Side-chain replacements in a minibinder against a HEAT repeat protein

The target is a HEAT repeat protein from Micromonosporaceae.

Target sequence: MPRPDPPPSALAAATSPDWATRAQAAQQLAPWADRDDIAAILSELVLDTGDTFVTESACVALLERGDVHGIRLIARAIVKLDYLVARVAANAEYPVYSSHIDHIYEAVSRHLLPNGPVHEVLNTCNTLSQDPDTDTAAGAAELLQWVRPWA

Starting binder: MSYYRHRLAENLKPLITMAENDLSPELRSAAEALIEKAERALDEDNDDFTEEDYEELKGEVFDLNIVIAMAIRRARQ

In silico complex, binder last:
């Protein structure tokens, strides 16, 4: 009955200086995305400052869960990226996050098209757009806009 | 080899896979042209492949992937 804890090696791998190791950590940790402590780690991997391959890998792993927990984390990441991009532009810094949204979009489109579960994801996004957490709701609304034309 | 070459090669795989479907002549021609363009950019002798080149080709591949994937989906509905 009790689910085992995530492997300690996967937790260590999530902060590796090696991008391939961080991407593998996302895949290994995604099954625990329903735990707040692991969700926080996965959120950092979606927003990885070193490599958008980590971003894509984390999103794919979260989408492959097939449940609300993966989609919620992606929704929250989209909103945080919108905020971070606006801050970088306002401060005239080189945009660390300039292409992350494109890679999230690609991961979502690859999961859903041509044969993926578009209606299931639409229904989840509709539910999450009413979530009391405003970041979740806003991110789900943006995902809904992406996915609706694919229905 | 370079990170950006690896990334483009991964982005290209869905397009190659979808091009195996029965596409309209226009979409097949577009897919074949973009695959050939991307494969030339990926040539190991191409020392001029930059992050900027990657971003441009990635955008083209993403855009075409969506168009083709939607065409496949609609044909199956």
């Amino acid at each position: 009955m009790p689910r085992p804890d995530p492997p300690p090696s996967a937790l260590a791998a999530a902060t590796s200086p090696d991008w391939a190791t961080r991407a593998q950590a996302a895949q290994q940790l995604a099954p625990w995305a329903d735990r707040d402590d692991i969700a926080a780690i996965l959120s950092e991997l979606v927003l990885d400052t070193g490599d958008t391959f980590v971003t894509e890998s984390a999103c794919v792993a979260l989408l492959e869960r097939g449940d609300v927990h993966g989609i919620r984390l992606i929704a929250r990441a989209i909103v945080k990226l919108d905020y971070l991009v606006a801050r970088v532009a306002a401060n005239a810094e080189y945009p660390v996050y300039s292409s992350h949204i494109d890679h999230i979009y690609e991961a979502v489109s690859r999961h859903l098209l041509p044969n993926g579960p578009v209606h299931e994801v639409l229904n989840t996004c509709n539910t999450l757009s009413q979530d009391p957490d405003t970041d979740t709701a806003a991110g789900a609304a943006e995902l809904l806009q992406w996915v609706r034309p694919w229905a | 080899m370079s990170y950006y070459r690896h990334r483009l090669a991964e982005n290209l795989k869905p397009l190659i896979t979808m091009a195996e479907n029965d596409l309209s002549p226009e979409l097949r021609s577009a897919a074949e042209a973009l695959i050939e363009k991307a494969e030339r950019a990926l040539d190991e002798d191409n020392d001029d492949f930059t992050e900027e080149d990657y971003e441009e080709l990635k955008g083209e591949v993403f855009d075409l992937n969506i168009v083709i994937a939607m065409a496949i989906r609609r044909a199956r509905q």

All structures and outcomes here come from computation, and none has been measured by experiment.

Introduced into the starting binder, which serves as the parent, p.Arg7Ala and p.Ile72Asn produce a predicted loss in binding. Arg7, in the binder's first helix, forms a salt bridge with target Glu56 and lies against Phe53, whereas alanine only grazes Thr15. In the third helix, Asn72 loses the isoleucine's contact with target Pro114. The binder also docks differently, and neither replacement can be blamed alone.

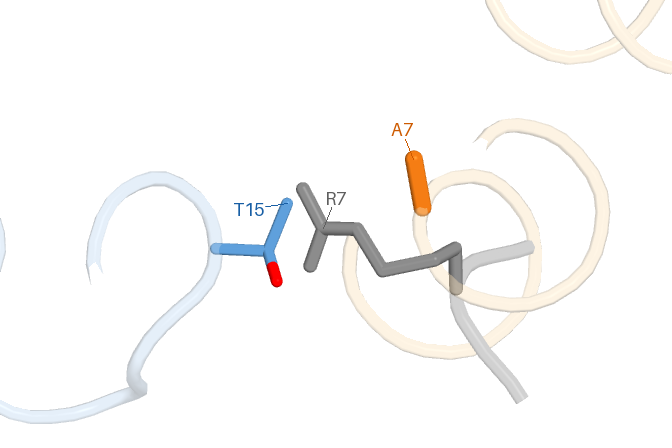
The p.Arg7Ala site near target Thr15, with the old binder laid onto the new pose, the old side chain gray, the new one orange and target residues blue. The close-ups each come from a single predicted structure, whose polar contacts are dashed; the description keeps to bonds found in a majority of the models.

The design carrying p.Lys58Arg is predicted to outperform the parent. Lys58, in the third helix, touches and hydrogen-bonds to target His103. Arginine gives up that bond but stays against the ring and adds a salt bridge to Glu106. Its longer reach and broad charged tip probably suit this acidic patch. This design becomes the parent.

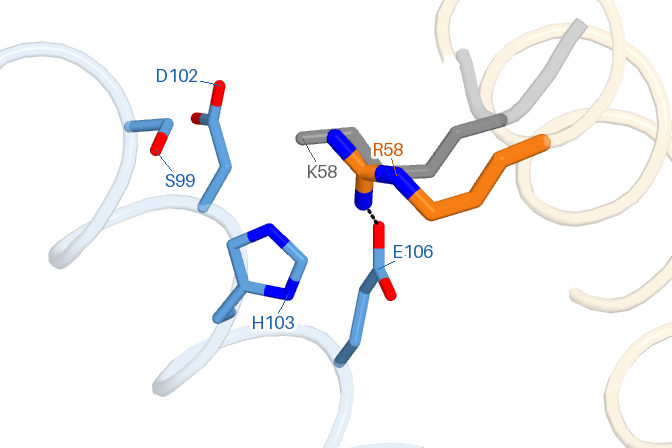
The p.Lys58Arg replacement with target Ser99, Asp102, His103 and Glu106.

The model suggests that p.Glu52Ala with p.Asn65Phe leaves affinity higher than before. Binder position 52 makes no lasting contact in either form. Asn65 makes none either, but phenylalanine rests on target Ser109, Arg110 and Leu113, and binder Met18 now meets Pro114. Surface buried by the ring is the likeliest explanation, though it is not tested alone. Both replacements are carried forward.

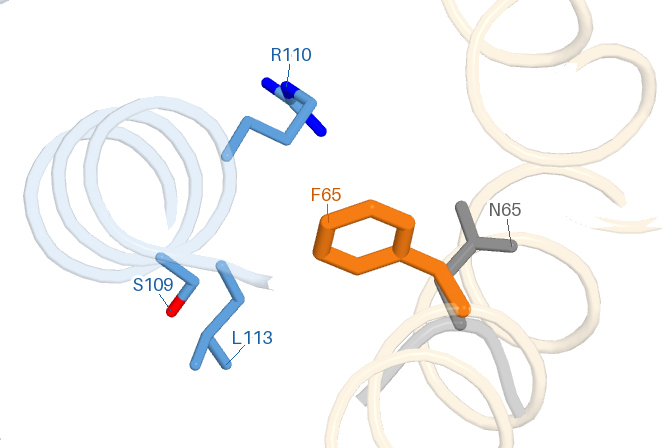
The p.Asn65Phe replacement with target Ser109, Arg110 and Leu113.

Following p.Asn11Gln and p.Phe62Arg, the target is expected to be bound better than by the parent. Asn11, in the first helix, only brushes target Arg110, while the longer glutamine hydrogen-bonds to Glu106. Arg62 keeps the phenylalanine's packing on target Tyr105 and Glu106, loses Ser109 and adds a salt bridge to Asp102. Binder Arg58 also reaches Asp102, and Glu55 bonds to His103. This polar network seems to outweigh some lost packing at binder Phe65 and Ile72. The pair enters the parent together.

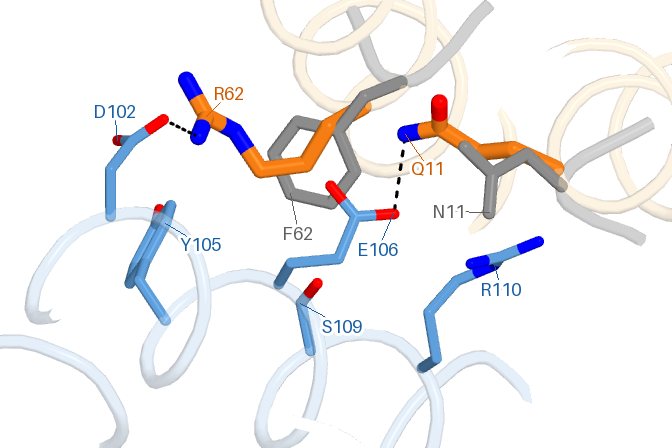
The p.Phe62Arg and p.Asn11Gln replacements with target Asp102, Tyr105, Glu106, Ser109 and Arg110.

If this binder is edited by p.Arg58Gln and p.Arg73Lys, it is predicted to bind less strongly. Neutral Gln58 still touches target His103 but has no salt bridges to Asp102 and Glu106, and binder Arg62 loses its bridge too. Late in the third helix, Arg73 hydrogen-bonds to the target backbone at Pro114 and Trp150 and leans on Val118. Lysine retains only the Trp150 bond. Either site could account for the decline, and the parent stays.

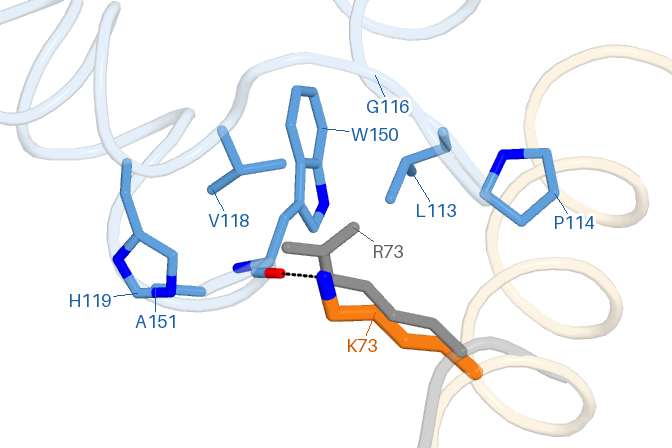
The p.Arg73Lys replacement with target Pro114, Val118, Trp150 and their neighbours.

Introduced into the parent, p.Tyr4Trp and p.Arg7Gln produce a computed loss in binding. Neither aromatic residue at binder position 4 holds steadily to the target. In the current parent, Arg7 bridges target Asp51 and Glu56, hydrogen-bonds to Thr52 and covers Phe53. Glutamine keeps just the Phe53 contact, which suggests that the missing charge matters.

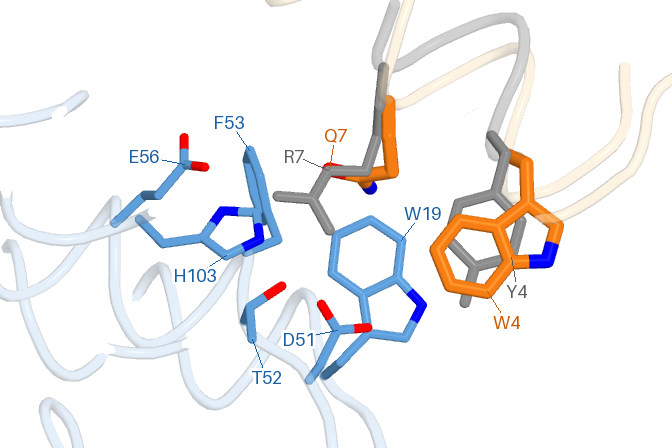
The p.Arg7Gln and p.Tyr4Trp replacements with target Trp19, Asp51, Thr52, Phe53 and Glu56.

The design carrying p.Arg62Phe and p.Arg73His is predicted to fall far short of the parent. Phe62 spreads over target Tyr105, Glu106, Ser109 and Arg110 but cannot pair with Asp102, and binder Gln11 lets go of Glu106. His73 keeps the backbone bonds to target Pro114 and Trp150 but misses Val118. The wider aromatic contact apparently does not make up for these losses.

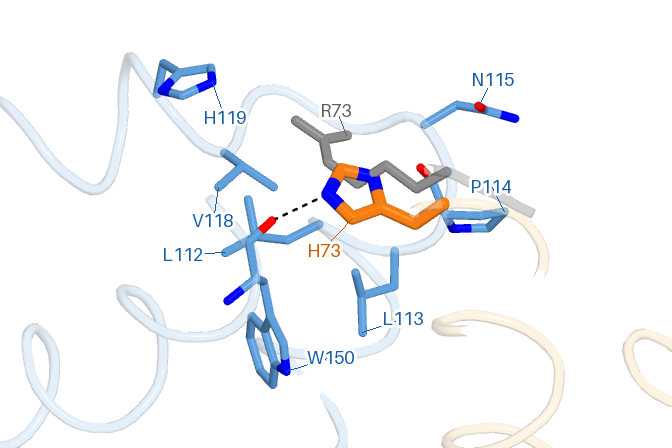
The p.Arg73His replacement with target Pro114, Val118, Trp150 and their neighbours.

The model suggests that p.Pro14Glu with p.Arg62Phe leaves affinity much lower than before. Glu14, in the first helix, touches target Arg110, where proline has no stable contact. Phe62 still sits on target Tyr105 and Glu106, but the Asp102 salt bridge and binder Gln11's bond to Glu106 again disappear. The recurrence points toward position 62, although an effect of removing the proline cannot be excluded.

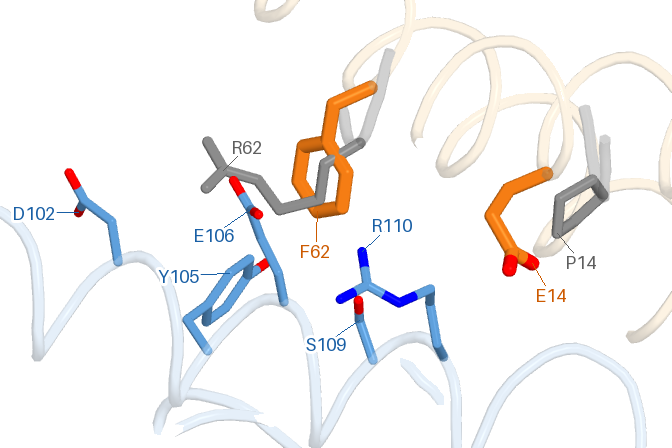
The p.Arg62Phe and p.Pro14Glu replacements with target Asp102, Tyr105, Glu106 and Arg110.

Following p.Arg73Ser, the target is expected to be bound less well than by the parent. Serine just skims target Pro114, losing the arginine's backbone bonds and its contact with Val118. This lone replacement shows that Arg73 contributes, probably because a long hydrogen-bond donor is needed to span the backbone at Pro114 and Trp150.

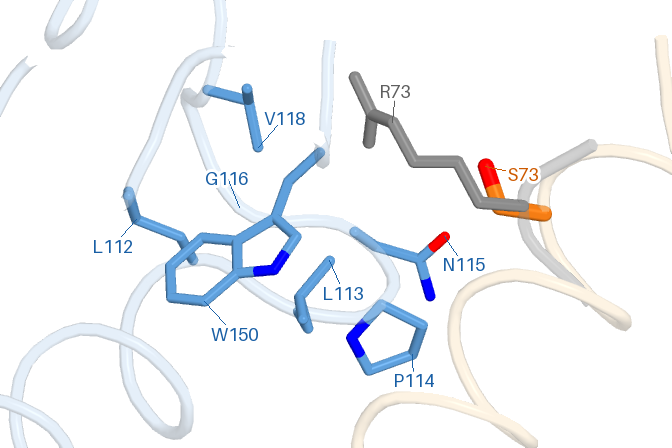
The p.Arg73Ser replacement with target Pro114, Val118, Trp150 and their neighbours.

If the parent is edited by p.Ala38Gly and p.Arg73His, it is predicted to bind far less strongly. No reliable docking emerges, so the new contacts are unknown. Ala38 lies in the binder's second helix without steady target contact. Glycine might loosen that helix while histidine disturbs the hold on target Pro114 and Trp150, but both ideas are conjecture.

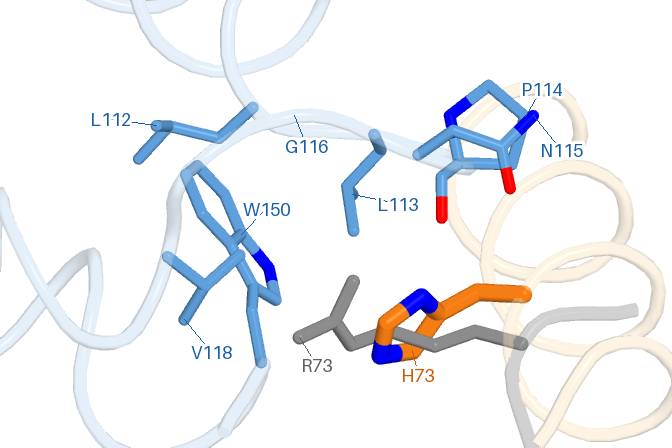
The p.Arg73His replacement with target Leu113, Pro114, Val118 and Trp150.

Introduced into the parent, p.Arg7Tyr produces a predicted loss in binding. Tyrosine hydrogen-bonds to target Asp51, Thr52 and the Phe53 backbone, and its ring reaches His103. However, the salt bridges to Asp51 and Glu56 are gone, and binder Tyr3 loses its hold on target Trp19 and Asp51. A well-connected neutral residue seems a poor substitute for positive charge here.

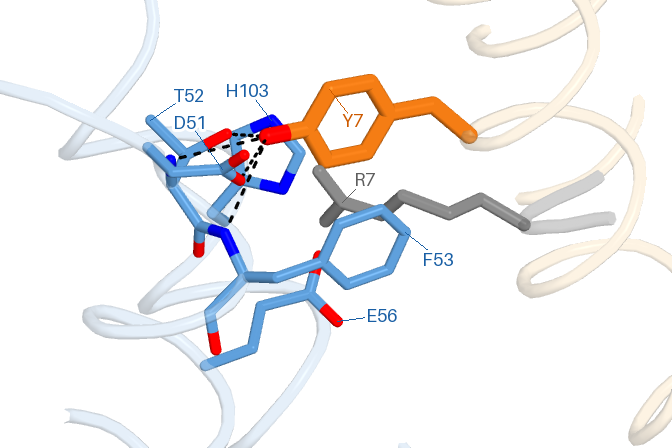
The p.Arg7Tyr replacement with target Asp51, Thr52, Phe53, Glu56 and His103.

The design carrying p.Arg62Tyr and p.Phe65Asn is predicted to perform far below the parent. The model cannot place it with confidence, so there are no new contacts to interpret. It removes both the charge that pairs with target Asp102 and the ring that covers Arg110 and Leu113, plausibly weakening adjacent turns of the binder's third helix at once.

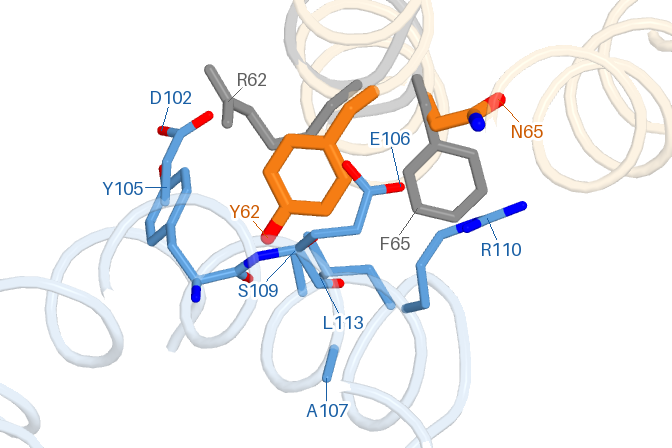
The p.Arg62Tyr and p.Phe65Asn variant laid onto the earlier design's pose, with target Asp102, Tyr105, Arg110 and Leu113.

The model suggests that p.Arg58Lys leaves affinity much lower than before. Lysine still touches target His103 and pairs with Glu106, but lacks the arginine's bridge to Asp102 and hydrogen bond to His103. Charge alone is evidently insufficient. Arginine's guanidinium group can engage several partners at once, which may explain why it is preferred both here and in the earlier forward replacement.

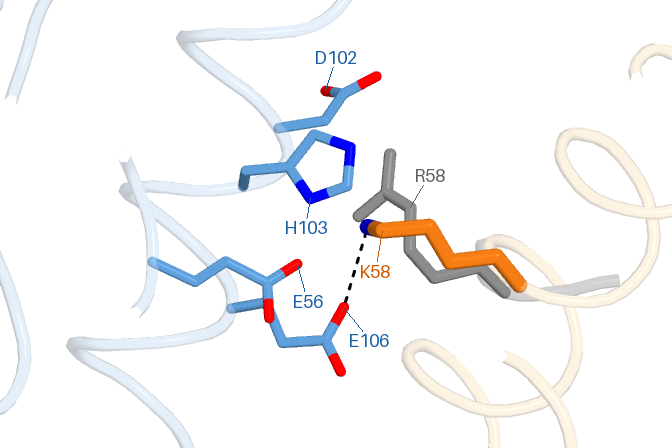
The p.Arg58Lys replacement with target Glu56, Asp102, His103 and Glu106.

Following p.Ala69Ile and p.Arg73Leu, the target is expected to be bound far less well than by the parent. The docking is too uncertain to give contacts. Binder Ala69 sits against target Leu113 and Pro114, where a branched side chain may not fit, and leucine's side chain cannot donate the hydrogen bonds that Arg73 does. The two possible causes remain unseparated.

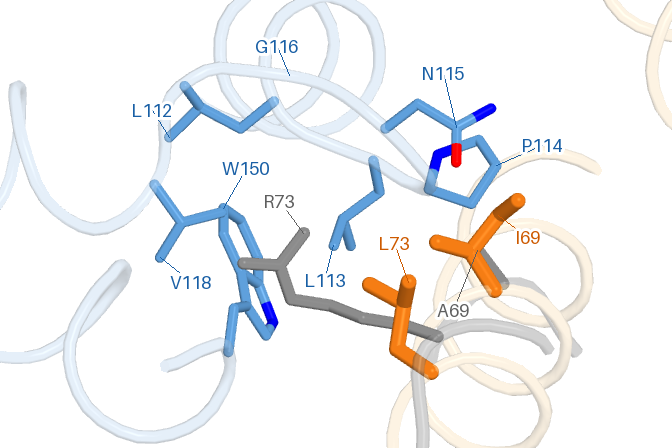
The p.Arg73Leu and p.Ala69Ile variant laid onto the earlier design's pose, with target Leu113, Pro114, Val118 and Trp150.

If the parent is edited by p.Arg73His alone, it is predicted to bind far less strongly. Histidine makes only glancing contact with target Trp150 and Ala151, without the backbone bonds or Val118 packing. This replacement could therefore account for the earlier paired designs containing it, leaving their other replacements unjudged. The contacts do not explain why histidine fares worse than serine.

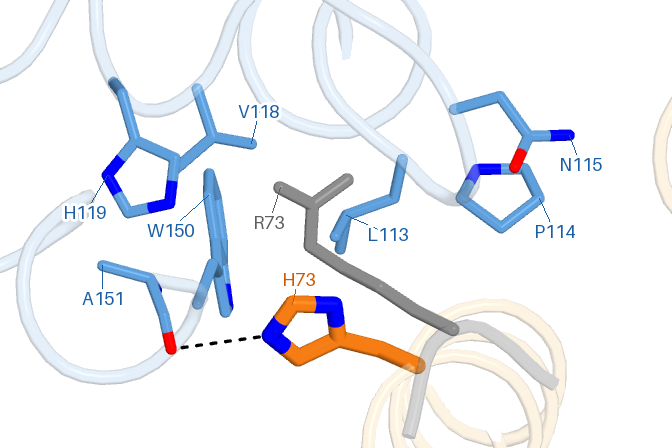
The p.Arg73His replacement with target Pro114, Val118, Trp150 and Ala151.

Introduced into the parent, p.Arg7Lys and p.Arg58His produce a computed loss in binding. Lys7 holds target Asp51 and Thr52 but loses Glu56 and Phe53. His58 bonds to target His103 and touches Asp102 and Glu106 without forming salt bridges. Binder Arg74 gains a bond to the target backbone at Pro149, but this seems too little to offset the reduced charge pairing.

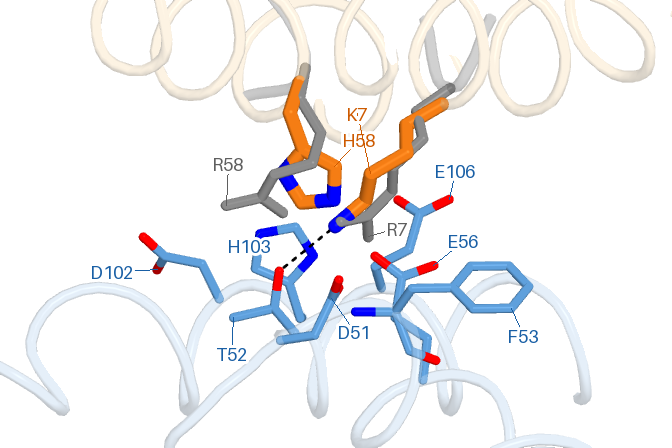
The p.Arg58His and p.Arg7Lys replacements with target Asp51, Glu56, Asp102, His103 and Glu106.

The best design overall carries p.Asn11Gln, p.Glu52Ala, p.Lys58Arg, p.Phe62Arg and p.Asn65Phe. It is predicted to bind far better than the starting binder, and its interface is modelled with confidence.

Final binder: MSYYRHRLAEQLKPLITMAENDLSPELRSAAEALIEKAERALDEDNDDFTEADYEELRGEVRDLFIVIAMAIRRARQ

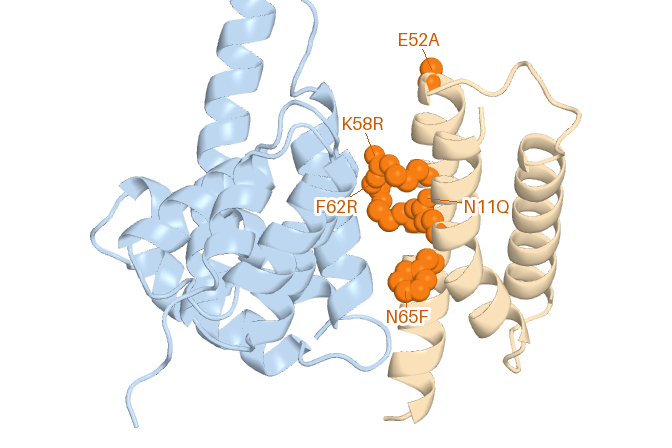
The whole final complex, with the target pale blue, the binder pale orange and side chains that differ from the start as orange spheres.

The predictions favor arginine at binder positions 7, 58 and 73, each supported by single replacements. Arg7 pairs with target Asp51 and Glu56, Arg58 with Asp102 and Glu106, and Arg73 bonds to the backbone at Pro114 and Trp150. Arg62 and Gln11 extend the network around target Asp102 and Glu106, though their evidence comes only from paired replacements.

The favored design also covers the target's nonpolar surface around Leu113, Pro114 and Trp150, using an aromatic ring at binder position 65, a small residue at 69, and Met18, Ile66 and Met70. Those last three are never varied, nor is binder Tyr3, which rests on target Trp19, or Arg76, which bonds to Asn115. The predictions argue against trading the interface arginines for shorter, neutral or aromatic side chains, above all lysine at 58 and histidine at 73, and they suggest caution with aromatic residues at 62.